The surface this nanobody covers is a hydrophobic patch on the strands of a FeoA-like domain from Bacteroidota, a protein associated with ferrous iron transport. Charged side chains ring the patch, with an acidic loop and both ends of the chain nearby.

Target: MQIKIHLCGKQVKLTQLAIGQIARIASVGESPFKEKLQEMGCVAGVLIKPILKAPFGDPIAYELEEYTLSMRRNEADSILVKPLDPLFNPS

Starting nanobody: QVQLQESGGGLVQAGGSLRLSCAVSGITISDYLMYWYRQAPGKQRELVAIIMRTGKTWYADSAKGRFTISRDNTKNTVYLQMDNLKPEDTAVYYCNADDRIREYWGQGTQVTVSS

This is the structural model for those sequences.
Amino acid sequence: MQIKIHLCGKQVKLTQLAIGQIARIASVGESPFKEKLQEMGCVAGVLIKPILKAPFGDPIAYELEEYTLSMRRNEADSILVKPLDPLFNPS
Amino acid sequence: QVQLQESGGGLVQAGGSLRLSCAVSGITISDYLMYWYRQAPGKQRELVAIIMRTGKTWYADSAKGRFTISRDNTKNTVYLQMDNLKPEDTAVYYCNADDRIREYWGQGTQVTVSS
Repeated sequence: MQIKIHLCGKQVKLTQLAIGQIARIASVGESPFKEKLQEMGCVAGVLIKPILKAPFGDPIAYELEEYTLSMRRNEADSILVKPLDPLFNPS
Repeated sequence: QVQLQESGGGLVQAGGSLRLSCAVSGITISDYLMYWYRQAPGKQRELVAIIMRTGKTWYADSAKGRFTISRDNTKNTVYLQMDNLKPEDTAVYYCNADDRIREYWGQGTQVTVSS
């Protein structure tokens, strides 16, 4: 049996993901939206992927395992994620 | 206790196909997020595909349209069907299981695609 905390990679804000980039939620920071976001399934360990931006860049639709969630940037900025794609480079 | 064993790798010409299998013991795969990763020598390990507990699948851009992840819960086995293979698909392919707390890795299977 192998138990690893393998993916201590770079953390970025959820809003920094490009459309189609898969990431794992690392944390949901303090904000007026925290409890609502957590109730909607945005918790540490959950996979998330941005799939669509509205024409002016806000809101952004995010696909999760069981549903799609629309978030405005001010809601999503408190969520830190670890991208799974090694080509992601937010320098 | 927990074992993930990949098989089905080998040498194939560009444009060909391979089917990888990941036989799992010690856990029930339908309770886990199941992944295929790959790693070419000297490169970072990269995601290929995910099958979620619900059966939903996600793919890296390099795999979309060519690779299909699937599973057979009665055999406790995950598959990766790889079609239209390219030399850049040459890598060791790893199966991974993750329940958001623990993760398990297989030993890998070599895929080599000749031009």

Residues are numbered sequentially along each chain, without an antibody numbering scheme. Every structure here is computed, and every verdict on binding comes from a predicted rating of the interface, not a measurement.

At the start, the binder's CDR2 loop reaches target Glu63, Glu65 and Glu66, while CDR1 and CDR2 share target Ile22 and Leu47. CDR3 meets the target's Arg24, Gly45, Val46 and N-terminus. Each candidate mutates the parent, the best design so far.

## Candidate 1

Trp58 to Tyr with Tyr104 to Phe is expected to hurt. In the parent, Trp58 of CDR2 lies across target Ile22, Leu47, Ile48 and Lys49 and hydrogen-bonds to Glu63, while Tyr104 of CDR3 rests on target Gln2. The mutant yields no reliable pose, leaving the cause open.

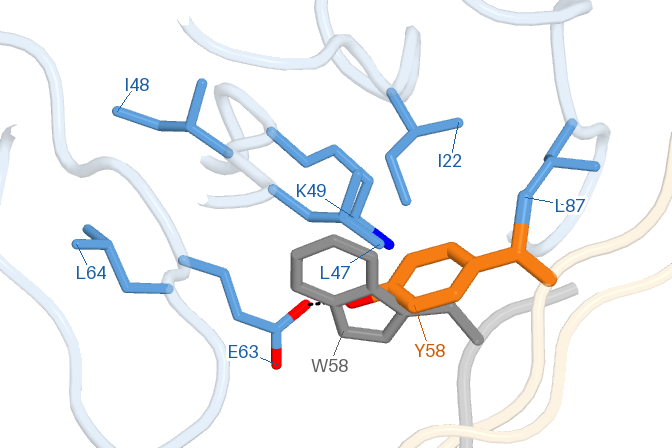
Trp58 to Tyr near target Ile22, Leu47, Lys49 and Glu63, with the old side chain gray, the new one orange and target residues blue. In every panel, a dashed line is a polar contact in that particular model; some don't hold up in repeat predictions, and the text doesn't count them.

## Candidate 2

Met52 to Tyr with Trp58 to His is favored by the calculation. Tyr52 keeps methionine's contact with target Glu65 and also reaches target Leu47. The smaller His58 gives up that leucine but stays against target Ile22 and hydrogen-bonds to Lys49. The two rings may divide the surface more effectively, though neither is tested alone. Both carry forward.

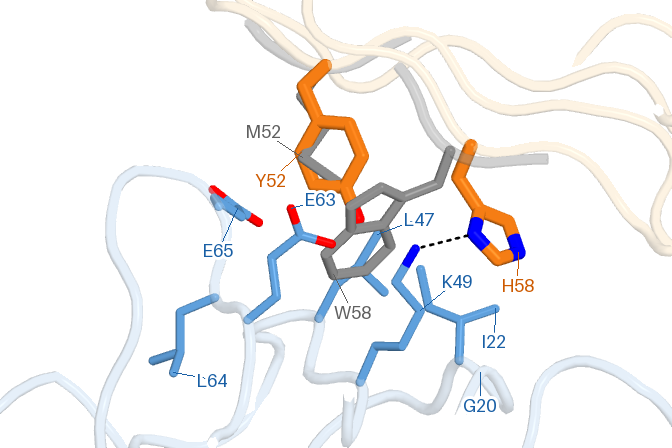
Met52 to Tyr and Trp58 to His beside target Ile22, Leu47, Lys49 and Glu65.

## Candidate 3

Tyr35 to Phe, in CDR1, is superior by the score and joins the parent. Removing the hydroxyl sacrifices a hydrogen bond to target Arg24, and the ring settles against target Leu47. A purely nonpolar side chain probably suits this edge of the patch better.

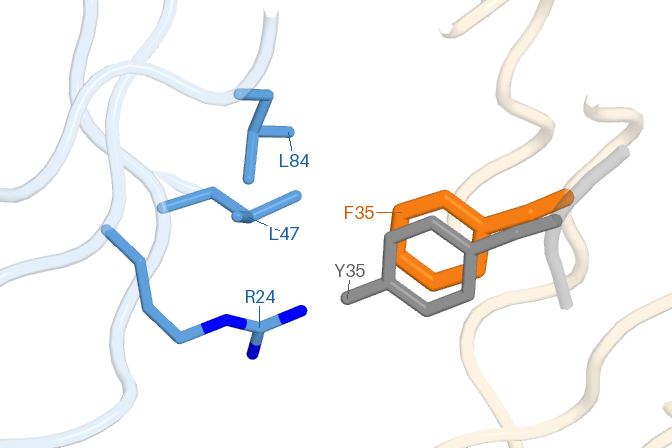
Tyr35 to Phe near target Arg24, Leu47 and Leu84.

## Candidate 4

Leu33 to Ser, Ile50 to Trp and Arg102 to Asn are together computed to be unfavorable. Binder positions 33 and 50 both leave target Leu47: serine hydrogen-bonds to target Glu65, and tryptophan covers Ile22 and Lys49. Position 102 has no lasting contact either way. The binder shifts toward target Leu84 and Asp85, and its Lys56 loses backbone hydrogen bonds to target Leu64 and Glu65, possibly offsetting the gains.

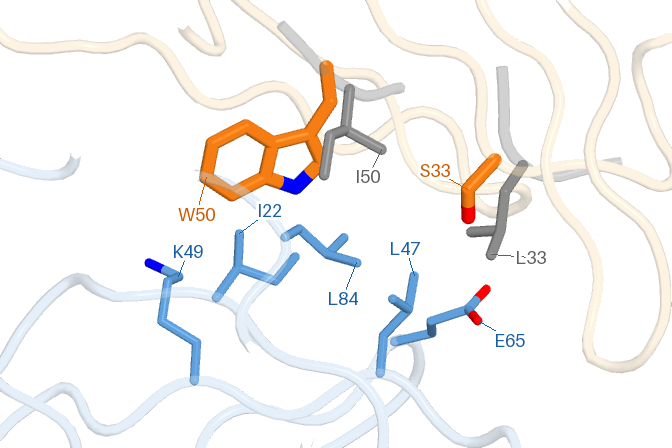
Leu33 to Ser and Ile50 to Trp near target Ile22, Leu47, Lys49 and Glu65.

## Candidate 5

Arg100 to Leu with Tyr104 to Asn is strongly disfavored. The arginine lay along target Gly45 and Val46, and the tyrosine against Gln2. Neither replacement finds a steady partner and the pose moves, suggesting that CDR3 has lost its footing.

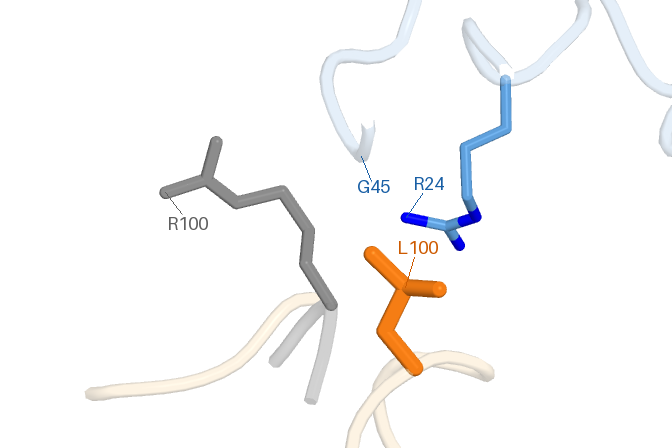
Arg100 to Leu near target Arg24 and Gly45, with the old binder overlaid on the new pose.

## Candidate 6

The calculation weighs heavily against Phe35 to Tyr with Arg53 to His. The first undoes an earlier gain beside target Leu47, and the second removes the arginine that forms a salt bridge with target Glu65. Both could matter, but no dependable pose emerges.

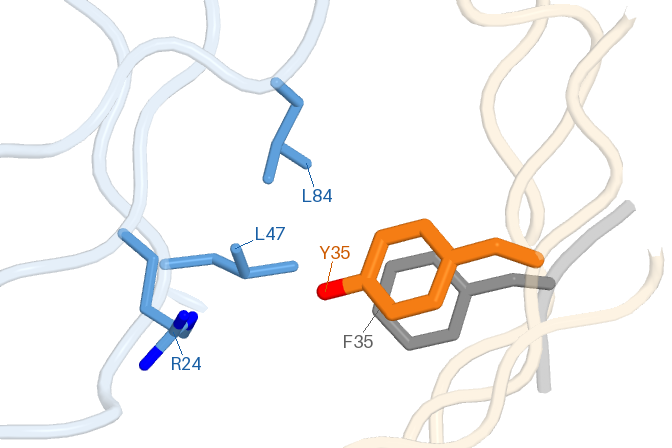
Phe35 to Tyr near target Arg24, Leu47 and Leu84.

## Candidate 7

Leu33 to Ser with Ile50 to Trp is far inferior by the score. As in candidate 4, they trade target Leu47 for Glu65, Ile22 and Lys49, and binder Lys56 loses its backbone partners. Binder His58 also leaves target Ile22. The contacts do not explain why the setback is larger with Arg102 retained.

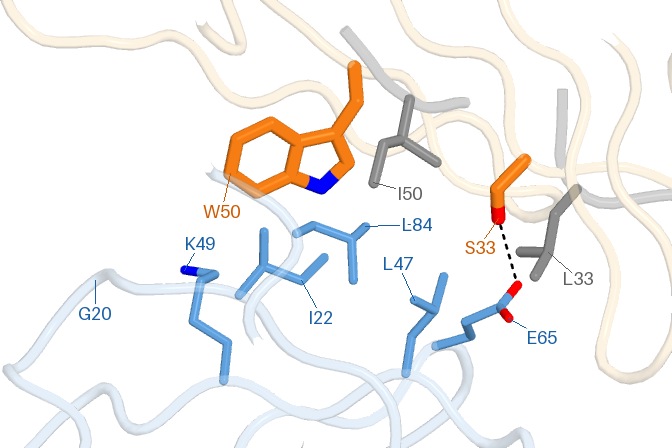
Leu33 to Ser and Ile50 to Trp beside target Ile22, Lys49, Glu65 and Leu84.

## Candidate 8

Ile50 to Trp alone is expected to hurt badly. A bulky ring replaces the side chain resting on target Leu47, and the complex cannot be modelled with confidence. Since a pose does form when Ser33 accompanies it, the tryptophan may need the room that serine leaves.

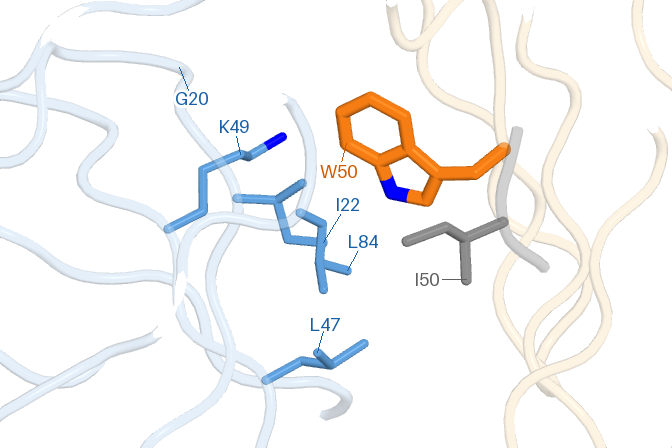
Ile50 to Trp near target Ile22, Leu47 and Lys49.

## Candidate 9

Tyr104 to Gln is disfavored by the calculation. Glutamine still touches target Gln2, but binder Arg100 slips off target Val46. The aromatic ring may help hold CDR3 in position.

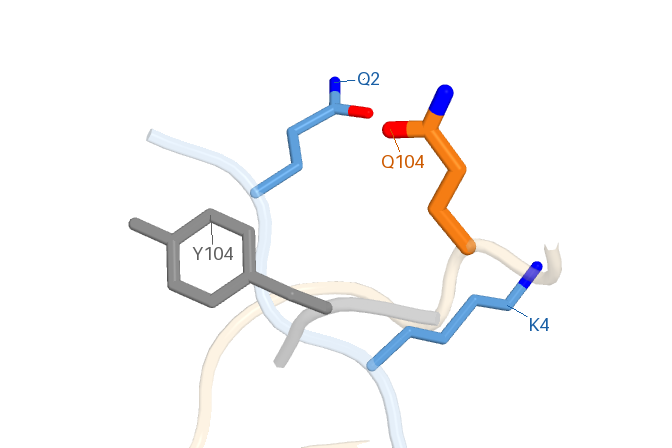
Tyr104 to Gln near target Gln2 and Lys4, with the old binder overlaid on the new pose.

## Candidate 10

Phe35 to Asp, Ile50 to Val and Glu103 to Asp are computed to be highly unfavorable, with no credible pose. Both Phe35 and Ile50 rested on target Leu47, whereas Glu103 only grazed the target's N-terminus. Putting charge beside a hydrophobic patch is a plausible culprit, though unproven.

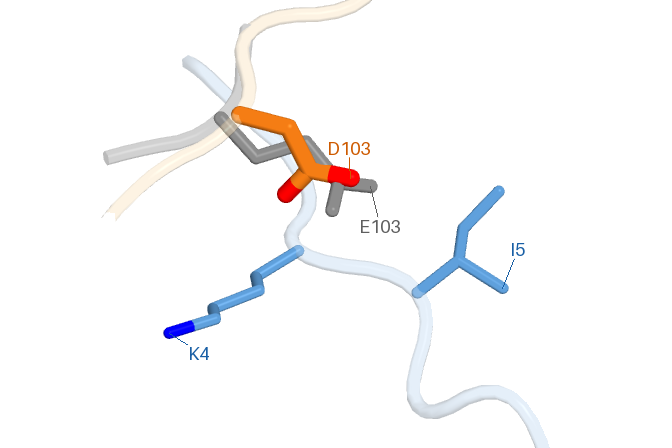
Glu103 to Asp near target Lys4 and Ile5, with the variant overlaid on the parent's pose.

## Candidate 11

Arg53 to Leu, Arg100 to Gly and Glu103 to Asp are expected to hurt considerably. The set removes the salt bridge to target Glu65 and the side chain lying on Gly45 and Val46, besides shortening a marginal contact. Without a trustworthy pose, the blame cannot be divided.

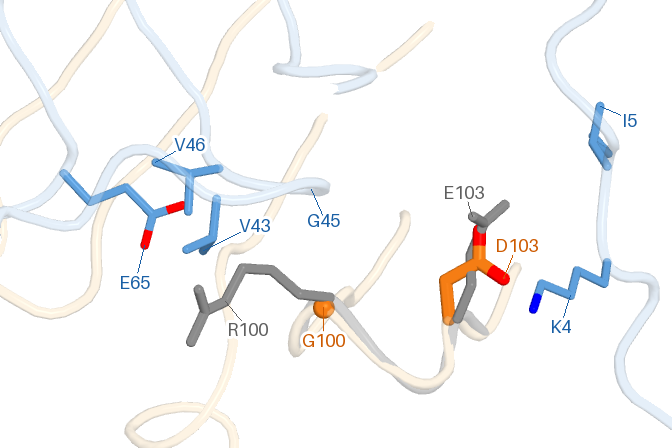
Arg100 to Gly and Glu103 to Asp near target Lys4, Ile5, Gly45 and Val46, with the variant overlaid on the parent's pose.

## Candidate 12

Leu33 to Ser, Ile50 to Trp and Asp98 to Ser are strongly favored, and all three enter the parent. Ser33 again bonds to target Glu65, and Trp50 covers Ile22 and Lys49. In CDR3, Ser98 replaces a salt bridge to target Arg24 with a hydrogen bond. Binder Phe35 gains target Leu84, and the framework engages Asp85 and Leu87.

Only Asp98 to Ser separates this design from candidate 7, so it accounts for the reversal in this background. Perhaps a small neutral residue lets CDR3 settle closer, or costs less to bury than a carboxylate.

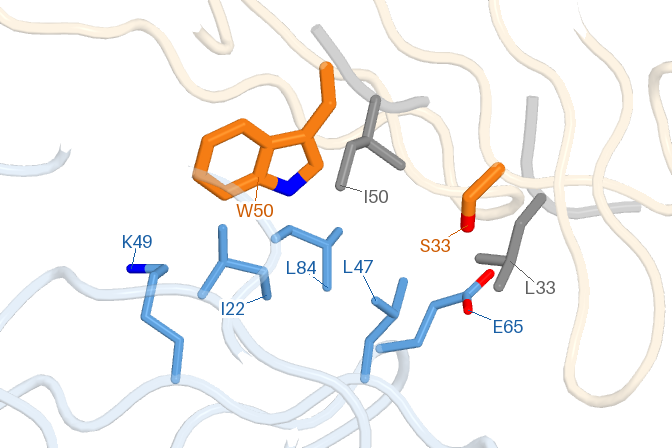
Leu33 to Ser and Ile50 to Trp among target Ile22, Leu47, Lys49 and Glu65.

## Candidate 13

Ile101 to Leu is essentially neutral by the score, so the parent stays. Isoleucine brushes target His6, and leucine just as lightly brushes Lys4, Ile5 and His6. This CDR3 position seems too peripheral for the difference in branching to matter.

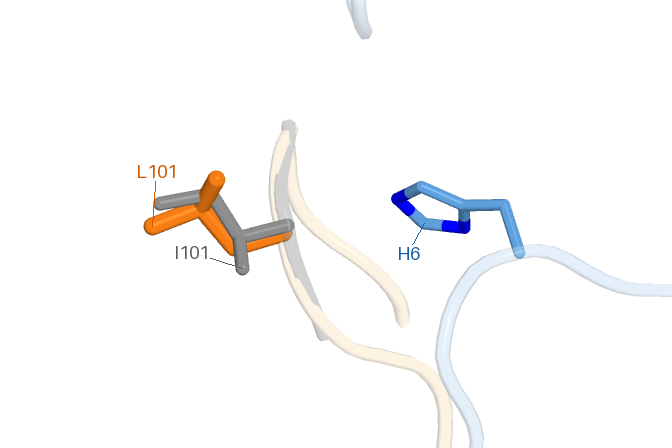
Ile101 to Leu beside target His6.

## Candidate 14

Trp50 to Ile, Thr54 to Asn and Arg100 to His make a candidate far inferior by the score. Ile50 only skims the patch, and Asn54 loosens the contact with target Glu66. His100 stays on target Gly45 and Val46 but lacks arginine's hydrogen bonds to His6 and the Ala44 backbone. The pose shifts, and any of these losses could contribute.

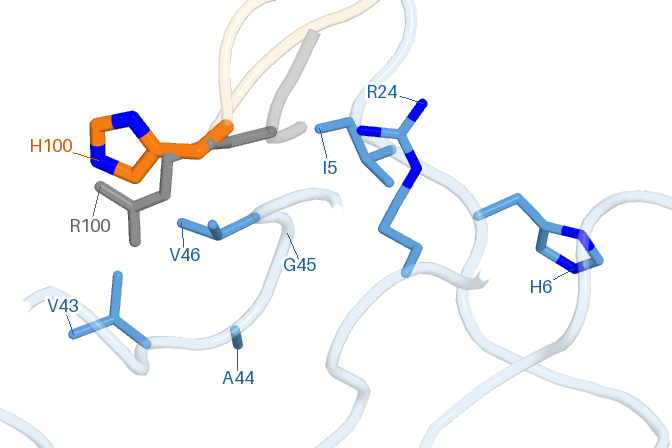
Arg100 to His near target His6, Ala44, Gly45 and Val46.

## Candidate 15

Tyr52 to Phe is computed to be unfavorable. The ring still lies on target Leu47, Glu63 and Glu65 and adds Ile22, but its hydrogen bond to Glu63 is gone, and binder Trp50 leaves target Lys49. Unlike at binder position 35, the hydroxyl here appears useful, probably because it has a carboxylate partner.

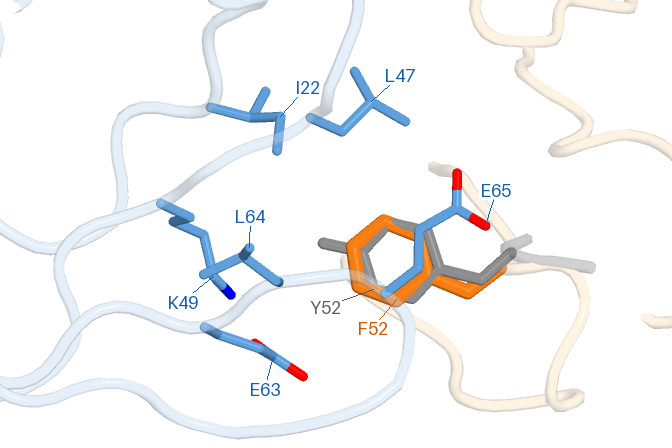
Tyr52 to Phe near target Ile22, Leu47, Glu63 and Glu65.

## Candidate 16

Pairing Tyr52 to Phe with Arg102 to Ser is heavily disfavored. Phe52 now loses target Glu63 altogether. The comparison with candidate 15 points to an added cost from Ser102, which its contacts do not explain: both arginine and serine merely graze target His6.

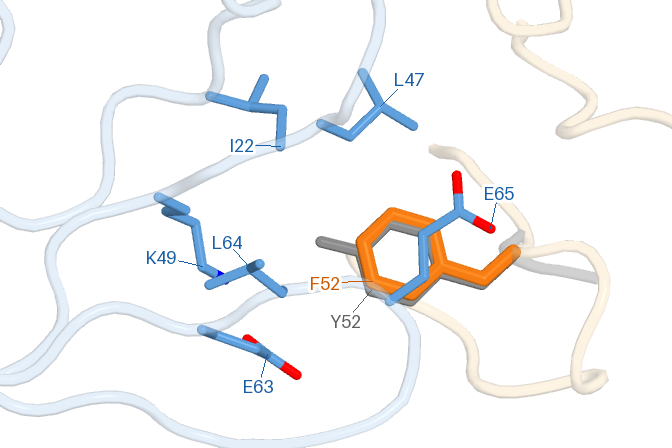
Tyr52 to Phe beside target Leu47, Lys49, Glu63 and Glu65.

## Candidate 17

Tyr52 to Val with Arg100 to Gln is expected to do substantial harm. Valine lacks the ring and hydroxyl that met target Glu63, and glutamine may be too short to reach the Ala44 backbone. These remain guesses, as no convincing pose forms.

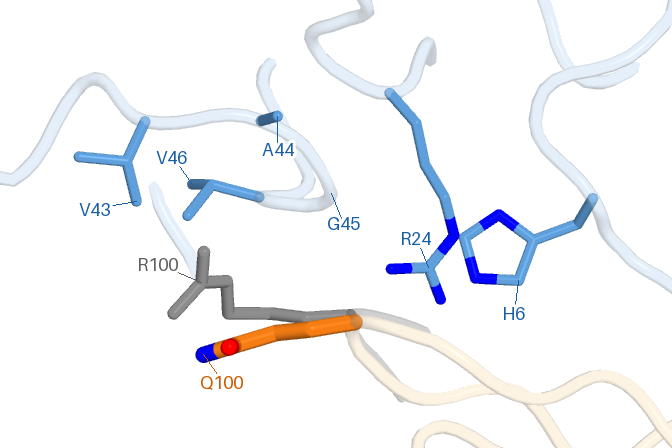
Arg100 to Gln near target His6, Ala44, Gly45 and Val46, with the variant overlaid on the parent's pose.

## Candidate 18

The calculation strongly disfavors Trp50 to Leu, Ser98 to Asn and Ile101 to Leu. Leu50 sits on target Leu47 instead of Ile22 and Lys49, Asn98 keeps the bond to Arg24, and Leu101 makes no steady contact. The pose shifts, separating binder Ser33 from target Glu65 and bringing binder Glu46 near the like-charged target Asp85. Since Leu101 alone was neutral, the other two mutations are likelier causes.

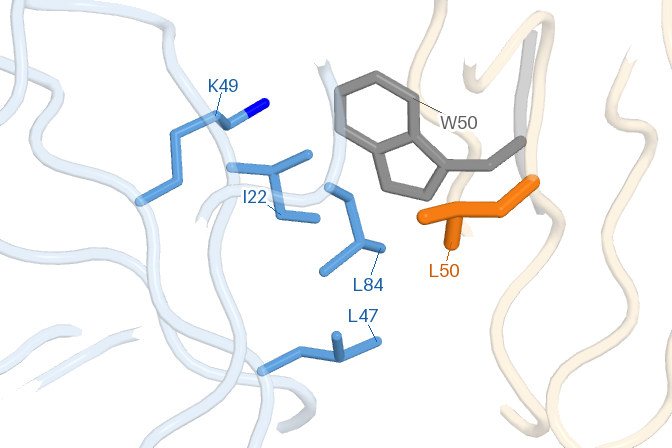
Trp50 to Leu near target Ile22, Leu47 and Lys49.

## Candidate 19

Arg53 to Asp with Thr54 to Leu is computed to be very unfavorable. Leu54 preserves the contact with target Glu66, but Asp53 puts negative charge beside Glu65, where arginine had a salt bridge. Binder Ser33 loses that glutamate too. Repulsion is the likely explanation, although the mutations are not separated.

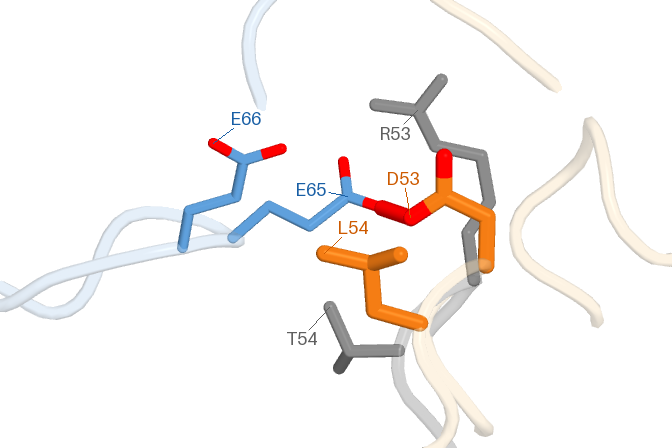
Arg53 to Asp and Thr54 to Leu beside target Glu65 and Glu66.

## What the target wants

The best design is candidate 12, which carries Ser33, Phe35, Trp50, Tyr52, His58 and Ser98. It is predicted to be far superior to the start, with moderate confidence in its interface.

Final nanobody: QVQLQESGGGLVQAGGSLRLSCAVSGITISDYSMFWYRQAPGKQRELVAWIYRTGKTHYADSAKGRFTISRDNTKNTVYLQMDNLKPEDTAVYYCNASDRIREYWGQGTQVTVSS

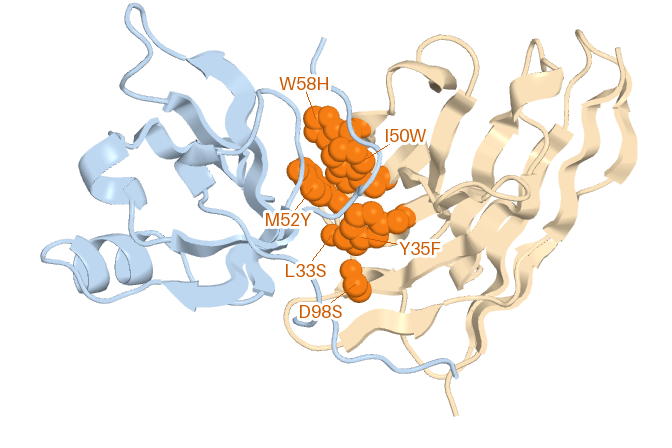
The final complex, with the target pale blue, the binder pale orange and side chains that differ from the start as orange spheres.

The predictions favor aromatic cover for the hydrophobic patch: binder Phe35 on target Leu47 and Leu84, and Trp50 on Ile22 and Lys49. That tryptophan is favored only alongside both Ser33 and a small, neutral Ser98 facing target Arg24.

Against target Glu63 and Glu65, the calculations prefer hydrogen-bond donors and positive charge, supplied by binder Ser33, Tyr52, Arg53, Lys56 and His58. In CDR3, they favor keeping the long Arg100 along target Ala44 to Val46 and the ring of Tyr104 at the target's N-terminus. Every candidate replacing Arg53 or Arg100 fares much worse, though always with other mutations present.

The predictions argue against an acid at binder position 53, polar groups at 35, removing the Tyr52 hydroxyl, and shrinking Trp50 once its partners are in place.